Minibinder design against a bacterial SWIM-type domain-containing protein

Target sequence: MLTQPIPEVTSGDVDRVVRRDFPEEKHAEVLEILSVYGRESWQCGEDRVRLAALKLADGDVGKLRGEIDRAVLDYHGVISGAEYPGYAVEVGCCGLPMDDEHCEHAAHAKEVIDDDWRQYRVWLEG

Starting binder sequence: PTAEEILRAAEKVIDEHEERADEEPAEEIVEAWEGGLRPEGRAALESARRQLAALDLSPEERAIADSFLFSLMLAFGVLTLRIQDRKEQLAAAQ

Predicted starting complex, target first:
């Protein structure tokens, strides 16, 4: 099985998604909300995290503010919800051991993560 | 240390492993994973869990800390799958 990582993303991708998902009169507010993330040295992957938050917001400014506030605290949580939502559910349901690479769900996990990344690429490019 | 400091330390280890996986050739990262990176990542997460358990956290603080730790465990799991897939691809090419 070939598992493809999420493509590297840029600020251009962020700008494009903002224009795609929000009406023009909201763009300044959306960009201001996004700027809250990335102010601390441990807040990595600014463009990746901002796109994840935009996906979860689904065009809703209030939801976007909530997701960015969550990302400041726990950006891996925002990433998991946007980029691998199926895998997050499977692990949460099964309690997959962190160090057990060959648990009973290993083959299923590969299929789930591949589907997750396919859905993310479709969303990102659409 | 505070709950946030404990979690950020574990996060840093996971992030550094992810960066290496993104930048290094598959042969190098697969070899490093089995020889040190996997047990290091596991140890970082266990250390965070142990230290958080020793803190006197309110129920709300504990719920937030547990959620953060769970997110790091998910990231480690995804990274493990990425590297396992690279290992299988290298084996198939031989």
């Amino acid at each position: 099985m070939l598992t493809q990582p999420i493509p590297e993303v840029t600020s251009g991708d962020v700008d494009r998604v903002v224009r795609r998902d929000f009406p023009e009169e909201k763009h300044a507010e959306v960009l201001e909300i996004l700027s809250v993330y990335g102010r601390e040295s441990w807040q990595c992957g600014e463009d990746r995290v901002r796109l994840a938050a935009l996906k979860l917001a689904d065009g809703d400014v209030g939801k976007l503010r909530g997701e960015i506030d969550r990302a400041v605290l726990d950006y891996h949580g925002v990433i998991s919800g946007a980029e691998y939502p199926g895998y997050a559910v499977e692990v949460g349901c099964c309690g997959l051991p962190m160090d057990d690479e060959h648990c009973e769900h290993a083959a299923h996990a590969k299929e789930v993560i591949d589907d997750d990344w396919r859905q993310y690429r479709v969303w990102l490019e659409g | 240390p505070t709950a946030e400091e404990i979690l950020r330390a574990a996060e840093k280890v996971i992030d550094e492993h992810e960066e290496r996986a993104d930048e290094e050739p598959a042969e190098e990262i697969v070899e490093a994973w089995e020889g040190g990176l996997r047990p290091e990542g596991r140890a970082a997460l266990e250390s965070a869990r142990r230290q958080l358990a020793a803190l006197d956290l309110s129920p709300e603080e504990r719920a937030i800390a547990d959620s953060f730790l769970f997110s790091l465990m998910l990231a480690f799991g995804v990274l493990t799958l990425r590297i396992q897939d690279r290992k299988e691809q290298l084996a198939a090419a031989q």

All structures and outcomes described here are computed predictions, and none has been measured in an experiment.

Round 1. R8N, I64T and D85E together are predicted to weaken binding greatly. In the starting binder, Arg8 on helix 1 rests against target Trp42 and hydrogen-bonds to the backbone of target Leu73. On helix 4, binder Ile64 grazes that leucine and Asp85 meets target Thr3. Asparagine may be too short to replace the arginine, but the variant has no reliable pose to confirm this.

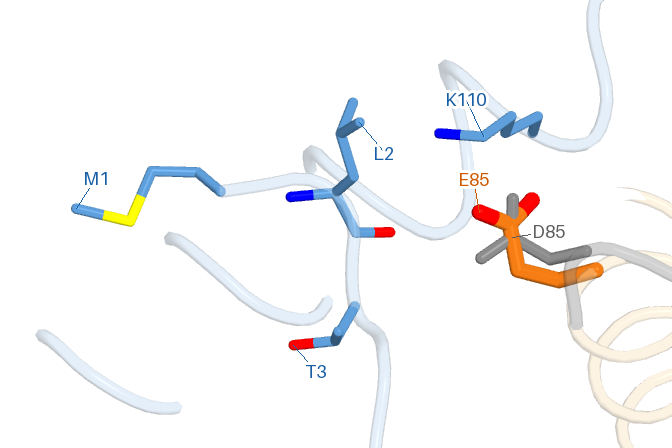
D85E near target Met1, Leu2, Thr3 and Lys110, with the old side chain gray, the new one orange and target residues blue. In every panel, a dashed line is a polar contact in that particular model; the discussion ignores those that don't recur across predictions.

Round 2. F68R with S71E, both on helix 4, is predicted to be strongly deleterious. Binder Phe68 lies against target Asp74, and arginine keeps that contact while adding target Leu73. Binder Ser71 hydrogen-bonds to target Asp74, whereas glutamate bonds to target Ser80 and presses against Asp74, His76 and Gly77. Placing one carboxylate beside another may cost more than the new contacts return.

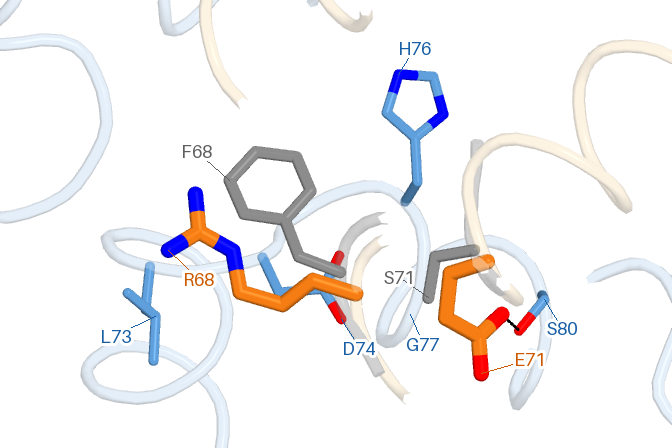
S71E and F68R with target Leu73, Asp74, His76, Gly77 and Ser80.

Round 3. R42N, S71A and A75Y are predicted to weaken binding sharply, and the complex cannot be placed with confidence. The mutations remove the charge that pairs binder Arg42, on helix 3, with target Asp99, and the hydroxyl that binder Ser71 offers target Asp74. Binder Ala75 sits against target His76, where a tyrosine may not fit.

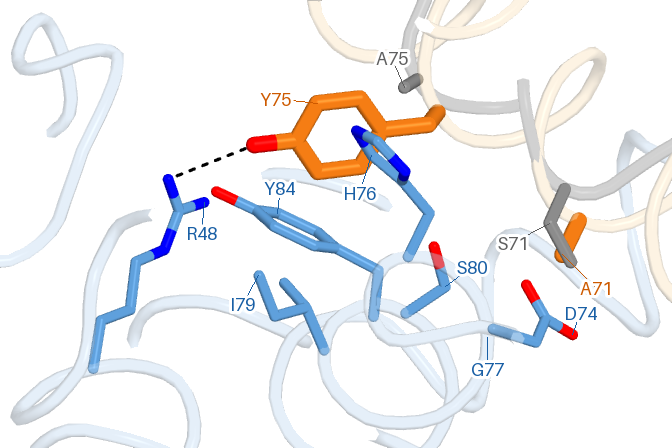
A75Y and S71A near target Asp74, His76, Gly77, Ser80 and Tyr84.

Round 4. The pair E11L and Q89L is predicted to be highly deleterious. Binder Glu11, on helix 1, lies against target Tyr75 and His76, while binder Gln89 only brushes the target's N-terminus. Leucine cannot hydrogen-bond through its side chain, which may matter beside those polar rings, though no dependable pose emerges.

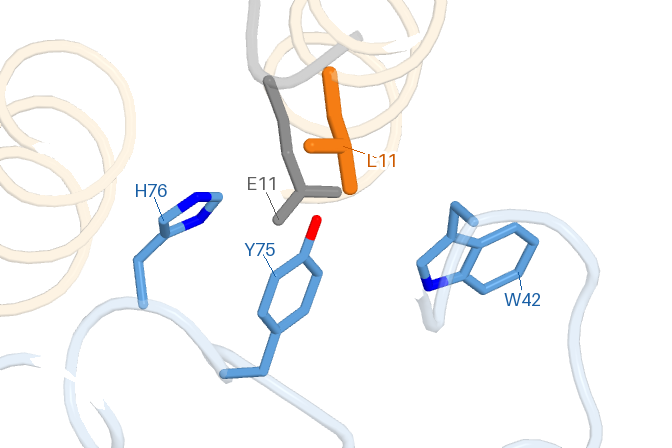
E11L, overlaid on the earlier pose, with target Trp42, Tyr75 and His76.

Round 5. R38K and F70N are predicted to weaken binding substantially. Binder Arg38, on helix 3, hydrogen-bonds to the backbone of target Asp99, and binder Phe70 covers target Gly92. Lysine keeps the charge, but asparagine gives up a broad nonpolar face suited to lying over glycine. The variant's placement is uncertain, and either mutation could be responsible.

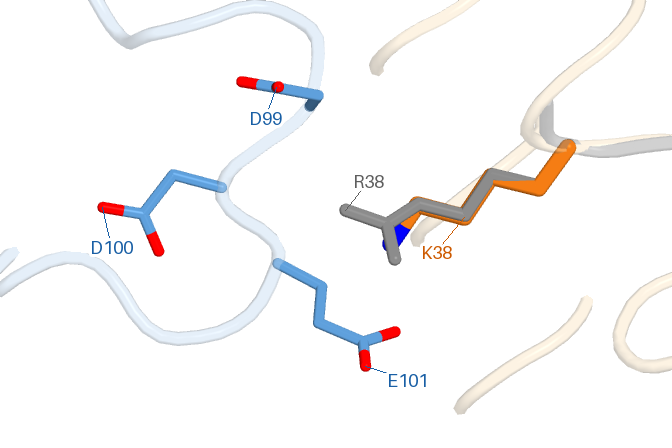
R38K, overlaid on the earlier pose, with target Asp99, Asp100 and Glu101.

Round 6. The combination of R38E, L45A and I64Y is predicted to be strongly deleterious, leaving no trustworthy pose. Glutamate at binder position 38 would bring negative charge toward the acidic loop around target Asp99. Binder Leu45 has no consistent target contact and Ile64 only a marginal one, so those mutations might act through the binder's own packing.

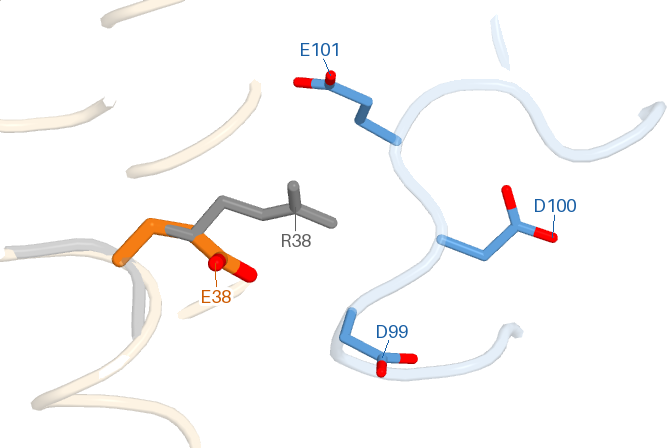
R38E, overlaid on the earlier pose, with target Asp99, Asp100 and Glu101.

Round 7. With R8Q and E88Y, binding is predicted to weaken greatly. Binder Arg8 again gives way to a shorter, neutral residue beside target Trp42. Tyrosine also cannot reproduce the salt bridge from binder Glu88, near the end of helix 4, to target Lys110. Both losses are plausible causes, but the variant is not reliably placed.

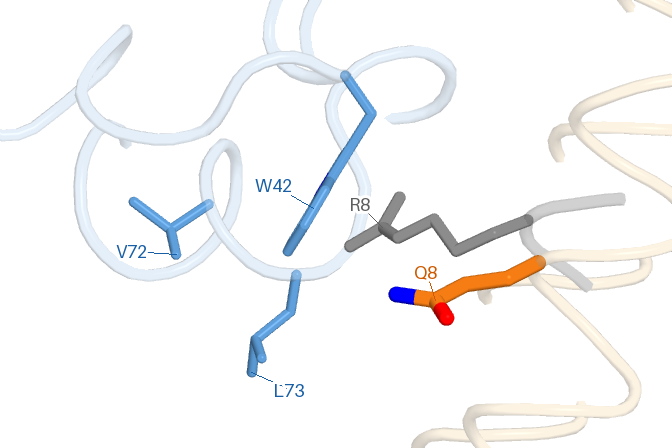
R8Q with target Trp42, Val72 and Leu73.

Round 8. F76Q, D85F and Q89F, all on helix 4, are predicted to be highly deleterious. Binder position 85 trades target Thr3 for Ala109 and Lys110, and the new Phe89 settles against target Leu2. These contacts do not explain the result. Binder position 76 has no lasting target contact before or after, so losing its ring might disturb the binder's fold.

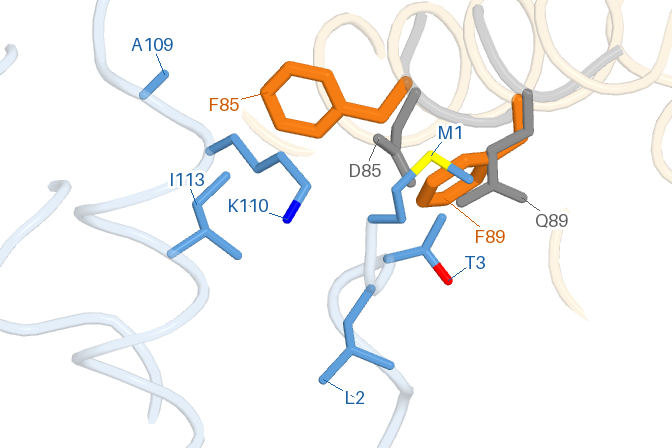
D85F and Q89F near target Met1, Leu2, Thr3, Ala109 and Lys110.

Round 9. D15F plus E88Q is predicted to weaken binding by a wide margin. Binder Asp15, on helix 1, hydrogen-bonds to target Tyr75 and His76, and Glu88 pairs with target Lys110. Neither replacement holds onto the target. The binder shifts, gaining packing through its Phe68 and Phe70 but losing its Arg8 contacts and Arg42 salt bridge. The acidic side chains may help hold it in register.

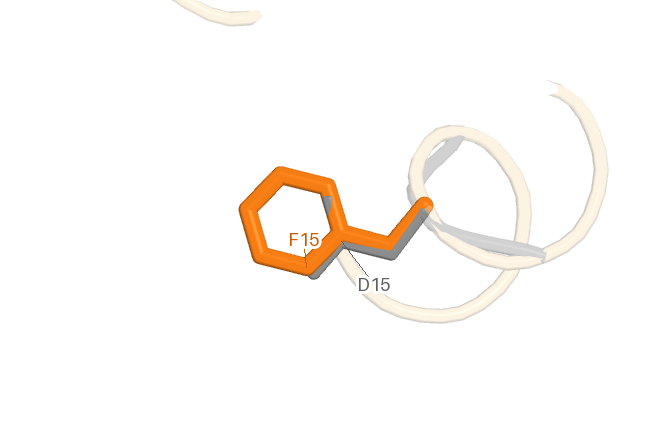
D15F, with the old binder overlaid on the new pose and no target residue close enough to draw.

Round 10. E11D, L72E and L74G are predicted to be severely deleterious, and no credible pose remains. Aspartate shortens binder position 11 beside target Tyr75 and His76, while glutamate replaces the nonpolar contact of binder Leu72 with that histidine. Glycine removes the side chain that binder Leu74 sets against target Tyr87 and Ala88, and may also destabilize helix 4.

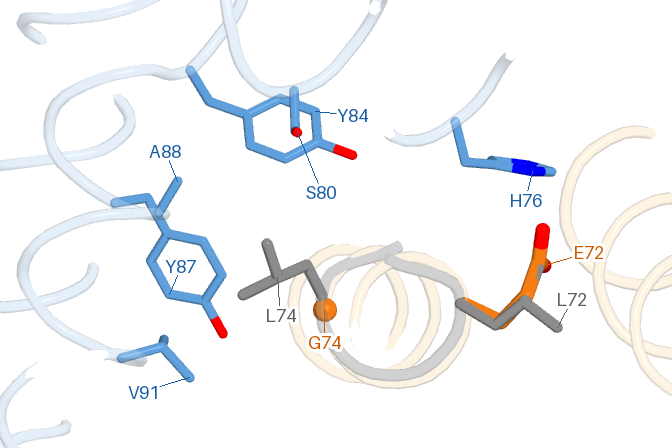
L74G and L72E, overlaid on the earlier pose, near target His76, Tyr87 and Ala88.

Round 11. Together, R38H, S67D and F68Y are predicted to weaken binding greatly. Binder Ser67 and Phe68 both border target Asp74, so the new aspartate could be repelled there. Histidine at binder position 38 has less reach toward target Asp99 than arginine. Without a dependable pose, these explanations remain tentative.

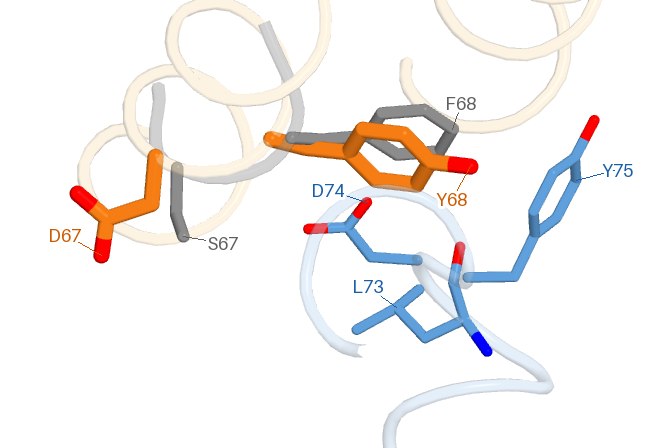
F68Y and S67D, overlaid on the earlier pose, with target Leu73, Asp74 and Tyr75.

Round 12. E18Q, R38L and E46A are predicted to be strongly deleterious. Leucine at binder position 38 cannot make the hydrogen bond to target Asp99 and hardly reaches it. Binder position 18 loses its faint contact with target His76, and position 46 stays out of the interface. As the pose shifts, binder Ser67 bonds to target Asp74 and Gly77, and binder Arg8 leaves target Trp42 and Leu73 for Tyr75. Binder Asp15 loses its bond to that tyrosine, so the rearrangement may be a poor trade.

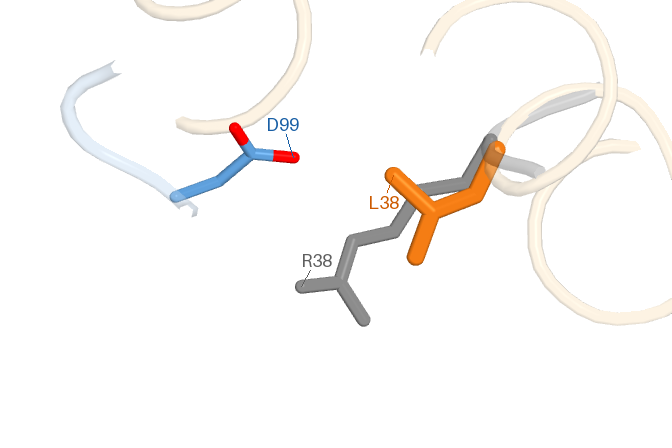
R38L and target Asp99, with the old binder overlaid on the new pose.

Round 13. A large weakening of binding is predicted for E34Q, R82A and E88Y, with the pose unresolved. Binder Glu34, on helix 2, has no regular target contact. Arg82 on helix 4, however, lies against target Trp117, and alanine offers that ring little surface. The binder also loses the charge that pairs with target Lys110.

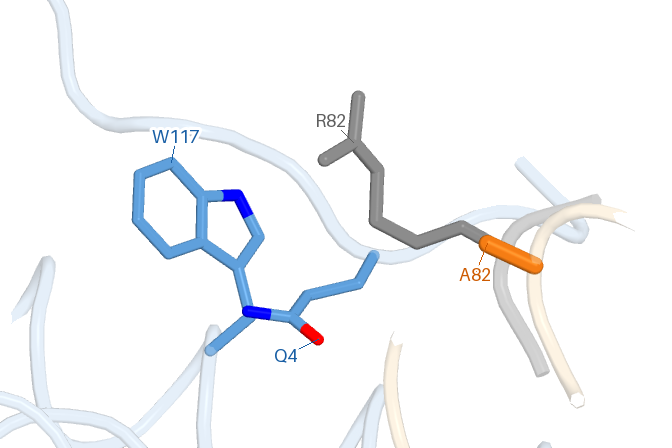
R82A with target Gln4 and Trp117.

Round 14. E34A with S71D is predicted to be highly deleterious and gives no reliable pose. Of the mutated binder residues, only Ser71 consistently touches the target. As in round 2, an acid replaces a hydrogen-bond donor beside target Asp74, which suggests repulsion, although E34A may contribute. The starting binder remains the best design so far.

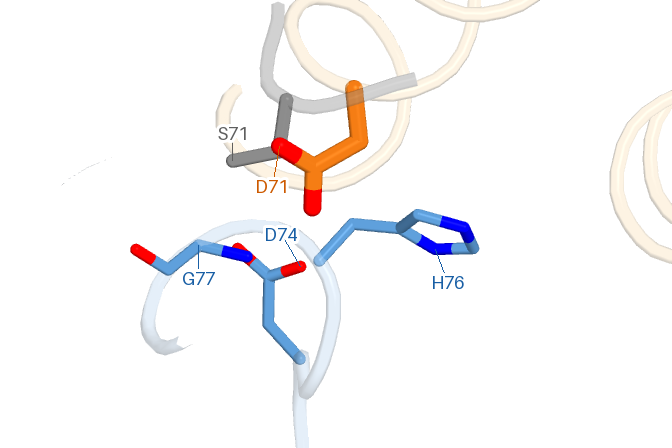
S71D, overlaid on the earlier pose, with target Asp74, His76 and Gly77.

Round 15. P39E and S67R are predicted to strengthen binding. Binder position 39, on helix 3, makes no stable target contact either way. Binder Ser67 skims target Asp74, while its replacement sits near the like charge of target Arg70. Binder Glu18 gains a salt bridge to target Arg48, but the binder loses Arg38 packing and the Arg42 salt bridge at target Asp99, along with the Ser71 bond to target Asp74. These contacts do not clearly explain the gain, though replacing proline may steady the helix. Both mutations are carried forward.

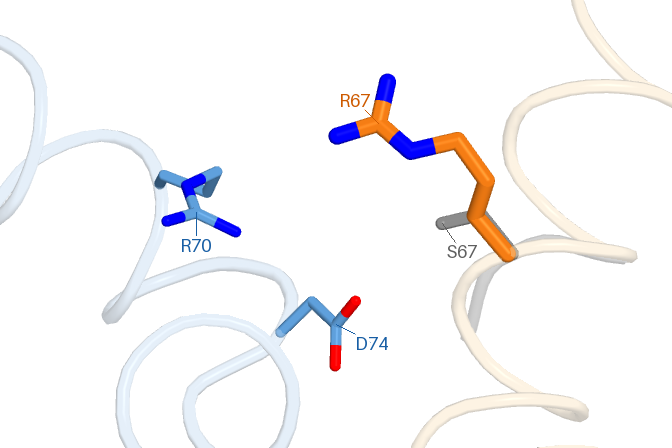
S67R with target Arg70 and Asp74.

Round 16. Added to the best design so far, E11Q, A54R and F68W are predicted to be beneficial. Binder Gln11 keeps the packing against target Tyr75 and His76 and adds hydrogen bonds to Tyr75 and the Leu73 backbone, the latter plausibly because an amide can donate where a carboxylate cannot. The larger ring of binder Trp68 spans target Leu73 as well as Asp74, while binder Arg54 stays clear of the target. Binder Glu4 now meets target Leu73, and binder Ser71 bonds to target Asp74 and the Gly77 backbone. The binder's Arg8 backbone bond and Glu18 salt bridge disappear. The mutations are all kept, and their separate effects are unknown.

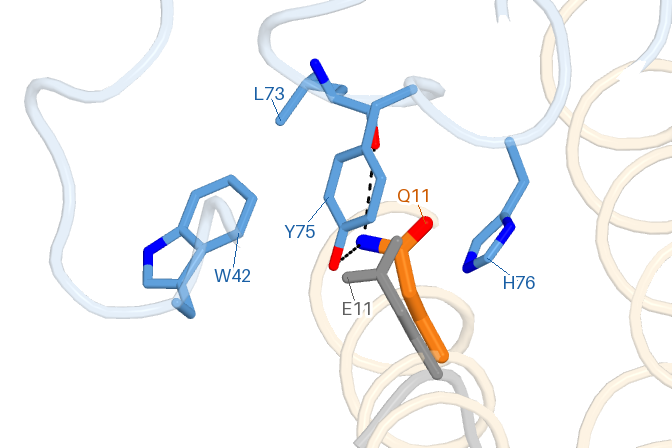
E11Q with target Trp42, Leu73, Tyr75 and His76.

The best design overall carries E11Q, P39E, A54R, S67R and F68W. It has a confidently modelled interface and is predicted to bind far more strongly than the starting binder.

Final binder sequence: PTAEEILRAAQKVIDEHEERADEEPAEEIVEAWEGGLREEGRAALESARRQLARLDLSPEERAIADRWLFSLMLAFGVLTLRIQDRKEQLAAAQ

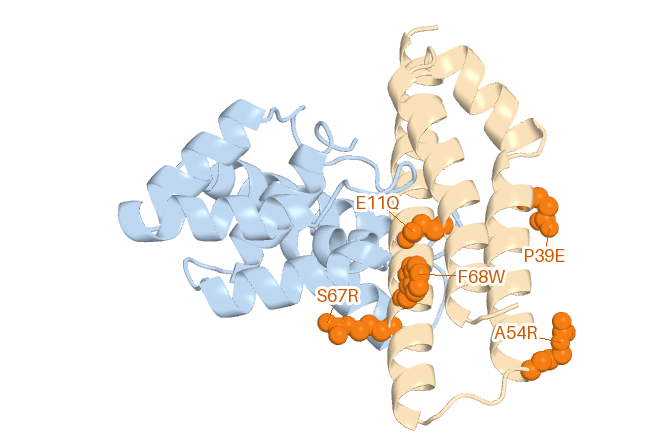
The final complex, with the target pale blue, the binder pale orange and side chains that differ from the start as orange spheres.

The predictions favor an interface carried by binder helices 1 and 4, although no mutation is tested alone. On helix 1, they favor a long Arg8 against target Trp42, and hydrogen-bonding Gln11 and Asp15 around target Leu73, Tyr75 and His76. On helix 4, they favor Trp68 over target Leu73 and Asp74, a small Ser71 that can donate a hydrogen bond, and Leu72 and compact Ala75 against target His76.

Nonpolar binder residues Phe70, Leu74, Val78 and Leu81 cover the target surface around Tyr84, Tyr87, Val91 and Ile113, though the last two binder positions are never varied. Binder Arg82 lies on target Trp117, and acidic Glu88 pairs with target Lys110. The helix 3 contacts with target Asp99 are absent from the final interface, so they appear dispensable even though every variant replacing Arg38 fares poorly.

The predictions argue against acids at binder positions 67 and 71 near target Asp74, bulk at 75, small or polar replacements at 70, 72 and 74, and loss of charge at 8, 15, 82 or 88.